Side-chain variants of a nanobody designed against acetaldehyde dehydrogenase

The target is acetaldehyde dehydrogenase, and the sequence shown may be a single domain of it. The site is largely helical, with adjoining loop and strand residues. All structures and binding outcomes described here are computed predictions, not measurements.

Target sequence: MVDTVIATPEAEALIQRLIAQHGPVMFFLSGGCCEGSAPNCYPRGEFVVGPADILLGQIAASPFYISRSQYEFSKHTQLIIDVVPGRGGMFSLEGPEGYSFHLRSRLFTDEEIAELFP

Starting nanobody sequence: EVQLLESGGGEVQPGGSLRLSCAASGFTISSSPMSWYRQAPGKQREWVSVINDKGSAYYAESVKGRFTISRDNAKNTLYLQMSSLRAEDTAVYYCAKIDTGPVPSDYTYWGQGTLVTVKP

Numbering is sequential along each chain and follows no antibody scheme. The site includes target residues E10, Q16, R17, I19, A20 and Q21 in helix, P24 in a loop, and Q58 and Y99 in strands. Every swap is made in the binder, and each variant is built on and compared with the incumbent, the best design so far.

Y58L replaces a CDR2 tyrosine that hydrogen-bonds to the backbone of target Q21 and lies against Q21, H22 and G23. With Y58L, the predicted hold on the target loosens sharply. No reliable bound arrangement emerges. Leucine lacks both the hydroxyl and the flat ring, and either loss could matter.

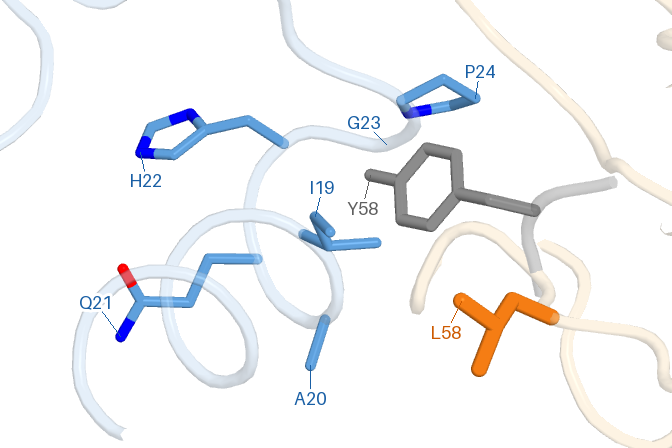
Y58L beside target residues I19 to P24, with the old side chain in gray, the new one in orange and target residues in blue. In every panel, a dashed line is a polar contact in that particular model; only those that persist from model to model count as bonds in the text.

I98Q changes a CDR3 isoleucine that rests on target Q16. This variant is predicted to bind far less avidly than the incumbent. Its placement is uncertain, but a flexible, polar glutamine may be a poor substitute for compact nonpolar packing.

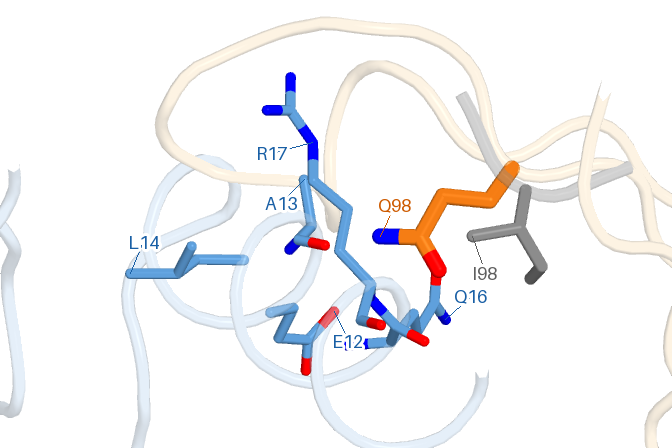
I98Q laid onto the incumbent's pose, near target A13, Q16 and R17.

G101D alters a CDR3 glycine whose backbone hydrogen-bonds to target R17. With G101D, the binder is predicted to grip the target much worse. The complex is poorly defined. Although aspartate could in principle pair with arginine, the loop may need glycine's small size or backbone freedom.

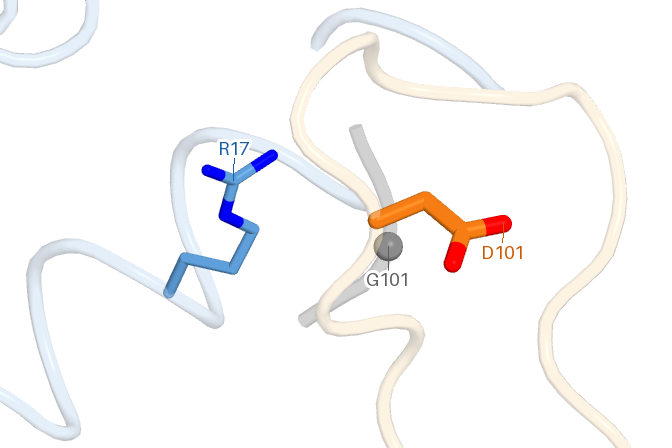
G101D with target R17.

I98E/D106M swaps the isoleucine on target Q16 and a CDR3 aspartate that leans on target P9. The modelled hold loosens greatly. No dependable contacts can be read, and the swaps are not separated, though the result resembles that of I98Q.

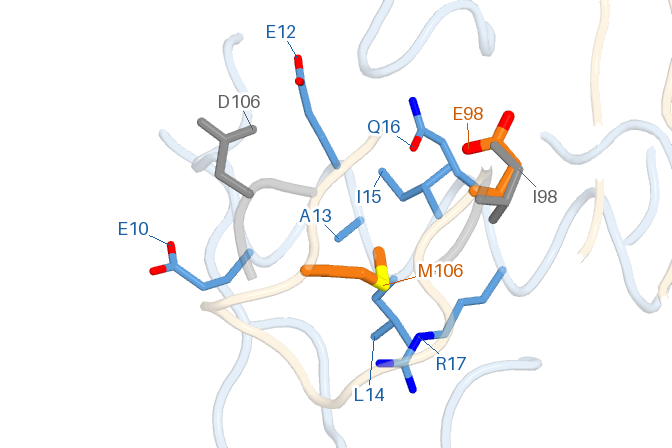
I98E/D106M laid onto the incumbent's pose, near target E10, A13, Q16 and R17.

D99W replaces a CDR3 aspartate whose backbone hydrogen-bonds to target R17. The variant is expected to bind less avidly than the incumbent. It has no convincing position on the target, perhaps because the bulky indole disturbs the loop.

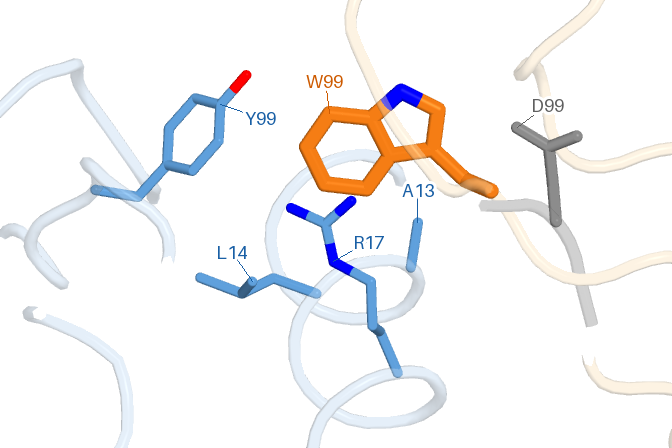
D99W with target A13, L14, R17 and Y99.

V103P changes a CDR3 valine that only grazes target R17 and Y99. The binder is expected to grip about the same, and the swap is not kept. Proline settles against target Y99, while binder Y58 loses its hydrogen bond and packing with target Q21, and binder P104 leaves target E10. The gain and losses may offset each other.

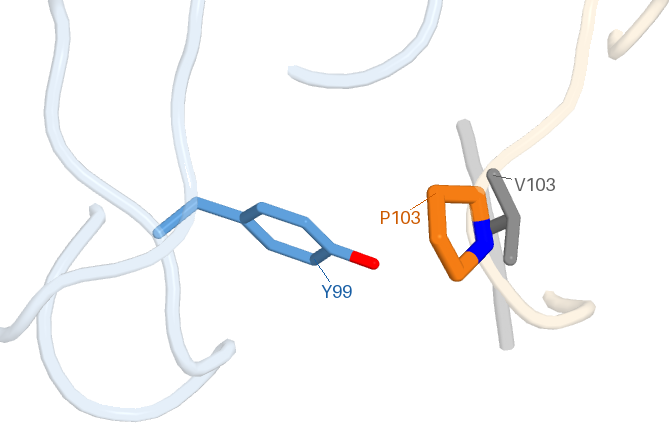
V103P with target Y99.

I98L exchanges the isoleucine on target Q16 for its isomer. The predicted hold loosens. The binding geometry is unresolved, but since leucine is similarly nonpolar, isoleucine's particular branching probably matters.

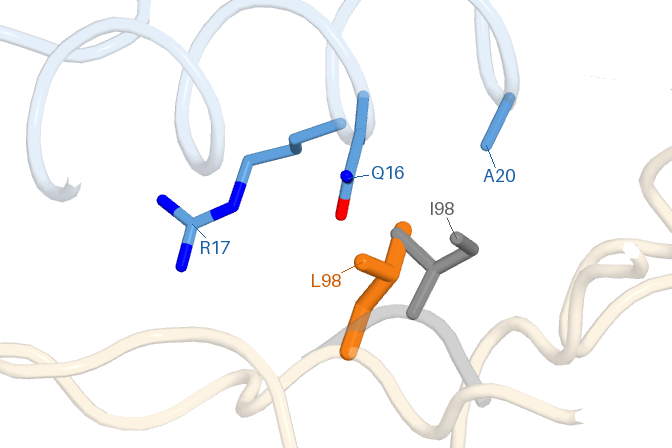
I98L with target Q16, R17 and A20.

T108Y replaces a CDR3 threonine that hydrogen-bonds to target Q16. This variant is predicted to bind less avidly than the incumbent. It cannot be placed with confidence. Tyrosine carries its hydroxyl much farther from the backbone, plausibly too far to preserve the bond.

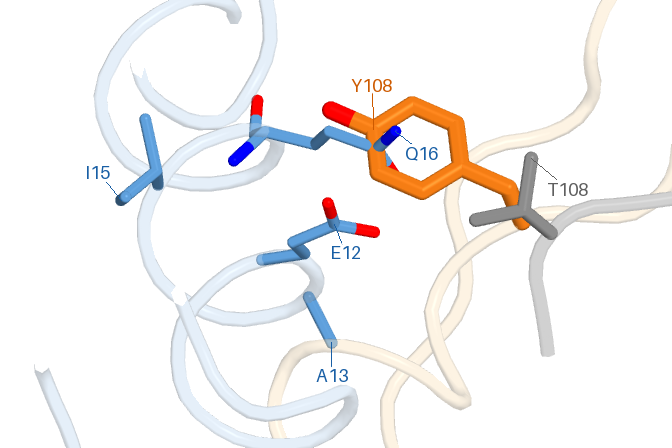
T108Y laid onto the incumbent's pose, near target E12, A13, I15 and Q16.

N52Y/I98N alters a CDR2 asparagine that hydrogen-bonds to the backbone of target A20, along with the isoleucine on target Q16. The binder is predicted to grip far worse. No trustworthy complex results. Crowding at position 52, lost packing at 98, or both could be responsible.

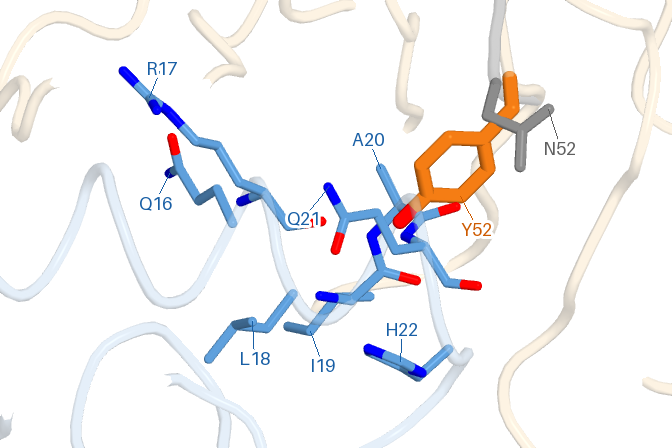
N52Y laid onto the incumbent's pose, near target residues Q16 to H22.

D106S shortens and neutralizes the aspartate that leans on target P9. With D106S, the predicted hold tightens, and this variant becomes the incumbent. Serine hydrogen-bonds to target R17. Binder V103 now packs against target E10 and L14 and makes a backbone hydrogen bond to target Y99, although binder P104 leaves E10. Removing a negative charge near the acidic E10 may help the loop seat itself.

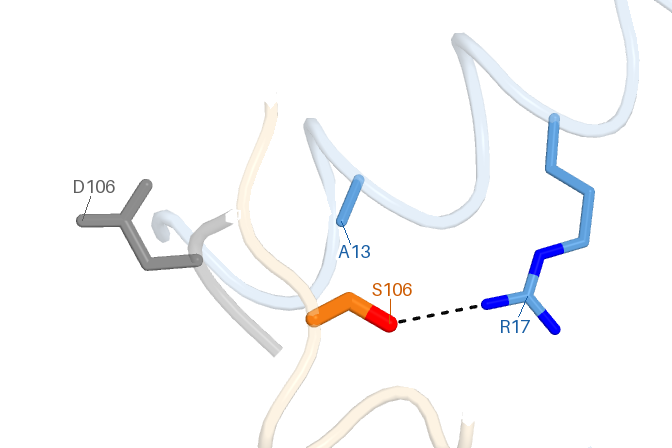
D106S with target A13 and R17, the previous binder laid onto the new pose.

T100E/V103F changes a CDR3 threonine that brushes target R17 and the valine now lying on target E10, L14 and Y99. The variant is expected to bind less avidly than the incumbent. Glutamate still only brushes R17, while phenylalanine keeps the E10 and Y99 contacts but trades L14 for target V83. In the binder framework, Y37 gains packing with target Q16 and Q44 loses packing with target Q58. The binder may have shifted, though neither swap can be singled out.

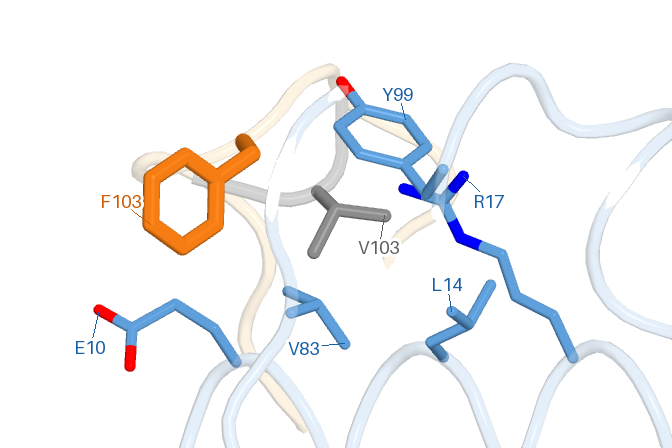
V103F with target E10, L14, R17, V83 and Y99.

V50L/N52D swaps a CDR2 valine that sits on target I19 and A20 and the asparagine bonded to the A20 backbone. The binder is expected to grip much worse. Its contacts are indeterminate. Leucine may crowd the helix, and an aspartate side chain cannot donate a hydrogen bond to a backbone carbonyl, so either swap could contribute.

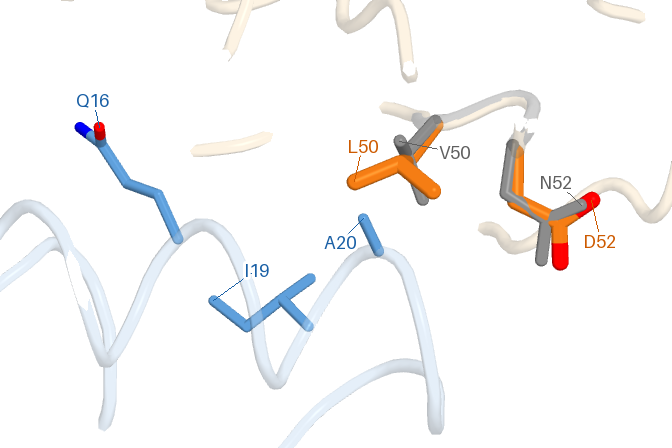
V50L/N52D laid onto the incumbent's pose, near target Q16, I19 and A20.

Y107P replaces a CDR3 tyrosine that has no consistent contact with the target. The modelled hold is essentially unchanged, and the incumbent stays. Proline skims target A13. Binder I98 gains packing with target R17 and A20, and binder T100 gains a backbone hydrogen bond to R17. In apparent compensation, binder V50 leaves target I19, and binder V103 leaves target E10 and L14.

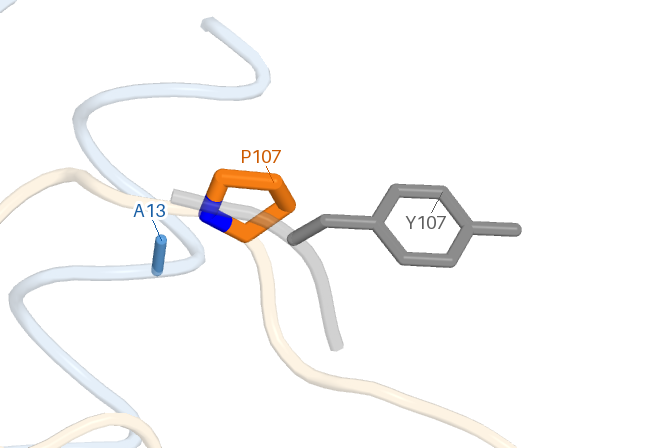
Y107P with target A13.

D99S/Y107P combines that proline swap with replacement of an aspartate that, in the incumbent, only lightly meets target R17. This variant is predicted to bind more avidly, and both swaps are carried forward. The S99 backbone hydrogen-bonds to R17 and binder I98 packs against that arginine, while binder S106 loses its bond to it and P107 makes no lasting contact. Because Y107P alone is neutral, the gain probably requires D99S, either by itself or in concert with the proline.

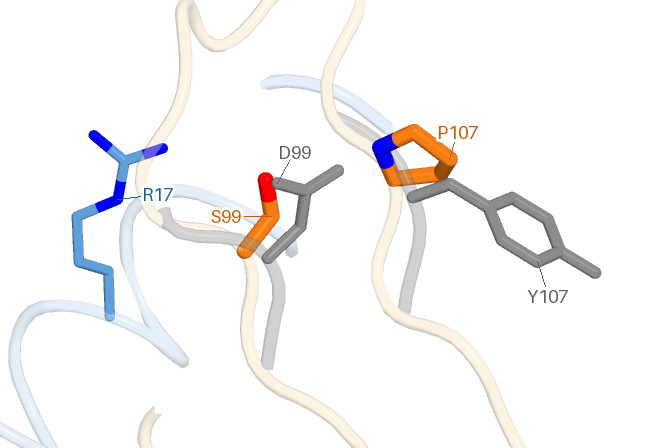
D99S/Y107P with target R17.

V50M/G101S alters the valine on target I19 and A20 and the glycine bonded through its backbone to target R17. The binder is predicted to grip far worse. No well-defined binding mode is found. Both swaps add bulk where space may be tight, in line with earlier variants at these positions, but their effects cannot be separated.

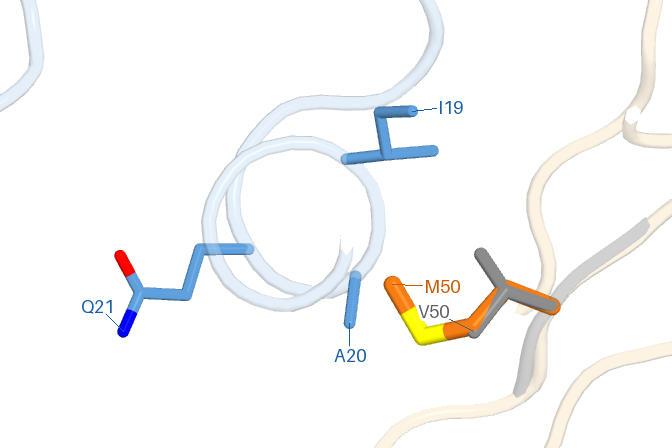
V50M laid onto the incumbent's pose, near target I19, A20 and Q21.

P33F replaces a CDR1 proline that rests on target A20. With P33F, the computed hold loosens. Phenylalanine reaches both A20 and Q21 of the target, but binder T108 loses packing with target Q16. The larger ring may add local contact at the expense of the fit elsewhere.

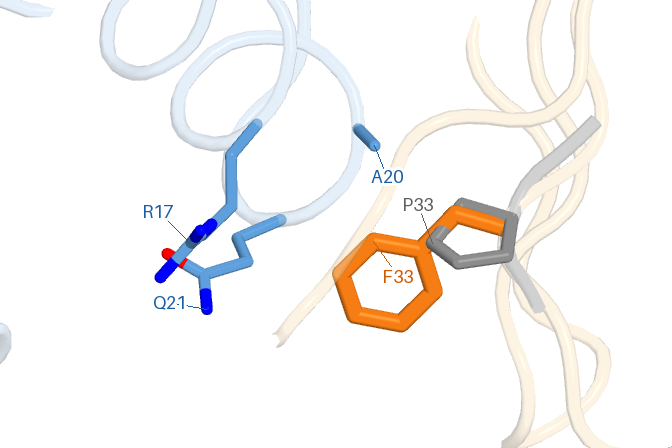
P33F with target R17, A20 and Q21.

A57I enlarges a CDR2 alanine that makes no persistent target contact. The variant is expected to bind more avidly than the incumbent, and replaces it. Isoleucine also stays clear of the target. Binder I98 gains packing with target A20, and binder P104 with target R17 and E97. Meanwhile, binder V50 leaves target I19, and the backbone hydrogen bonds from binder S99 and V103 to target R17 and Y99 disappear. These mixed changes do not clearly explain the outcome, which may be an indirect effect.

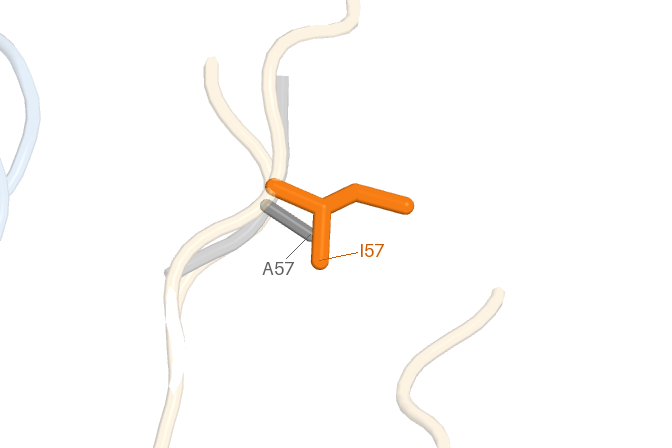
A57I, with no target residue close enough to be drawn.

The best design overall carries A57I/D99S/D106S/Y107P. It is predicted to bind far better than the starting nanobody, and its interface is modelled with confidence.

Final nanobody sequence: EVQLLESGGGEVQPGGSLRLSCAASGFTISSSPMSWYRQAPGKQREWVSVINDKGSIYYAESVKGRFTISRDNAKNTLYLQMSSLRAEDTAVYYCAKISTGPVPSSPTYWGQGTLVTVKP

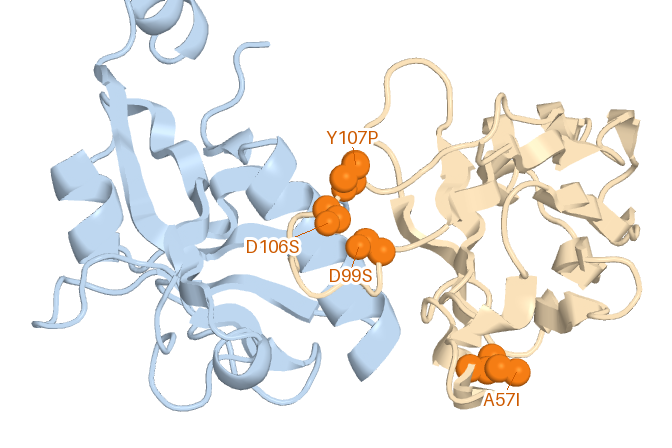
The whole final complex, with the target in pale blue, the binder in pale orange and the side chains changed by A57I/D99S/D106S/Y107P as orange spheres.

The predictions favor a binder that fits compact side chains against the target helix from Q16 to A20: proline at 33, valine at 50 and isoleucine at 98, where even leucine fares worse. Hydrogen bonds surround this packing, from binder N52 and Y58 to the backbone of target A20 and Q21, from binder T108 to target Q16, and from the backbone of binder G101 to target R17. The preferences at 50 and 52 are less certain, since they rest on paired swaps. Binder P104 covers target R17, E97 and Y99, and framework residues Y37, Q44, R45, W47 and W110 extend the interface, although none of these is varied.

The predictions also favor serine over aspartate at binder positions 106 and 99, the latter tested only alongside P107, and isoleucine at the noncontacting position 57. They argue against large aromatics at 33, 99 and 108, polar residues at 98, leucine in place of Y58, and giving up the glycine at 101.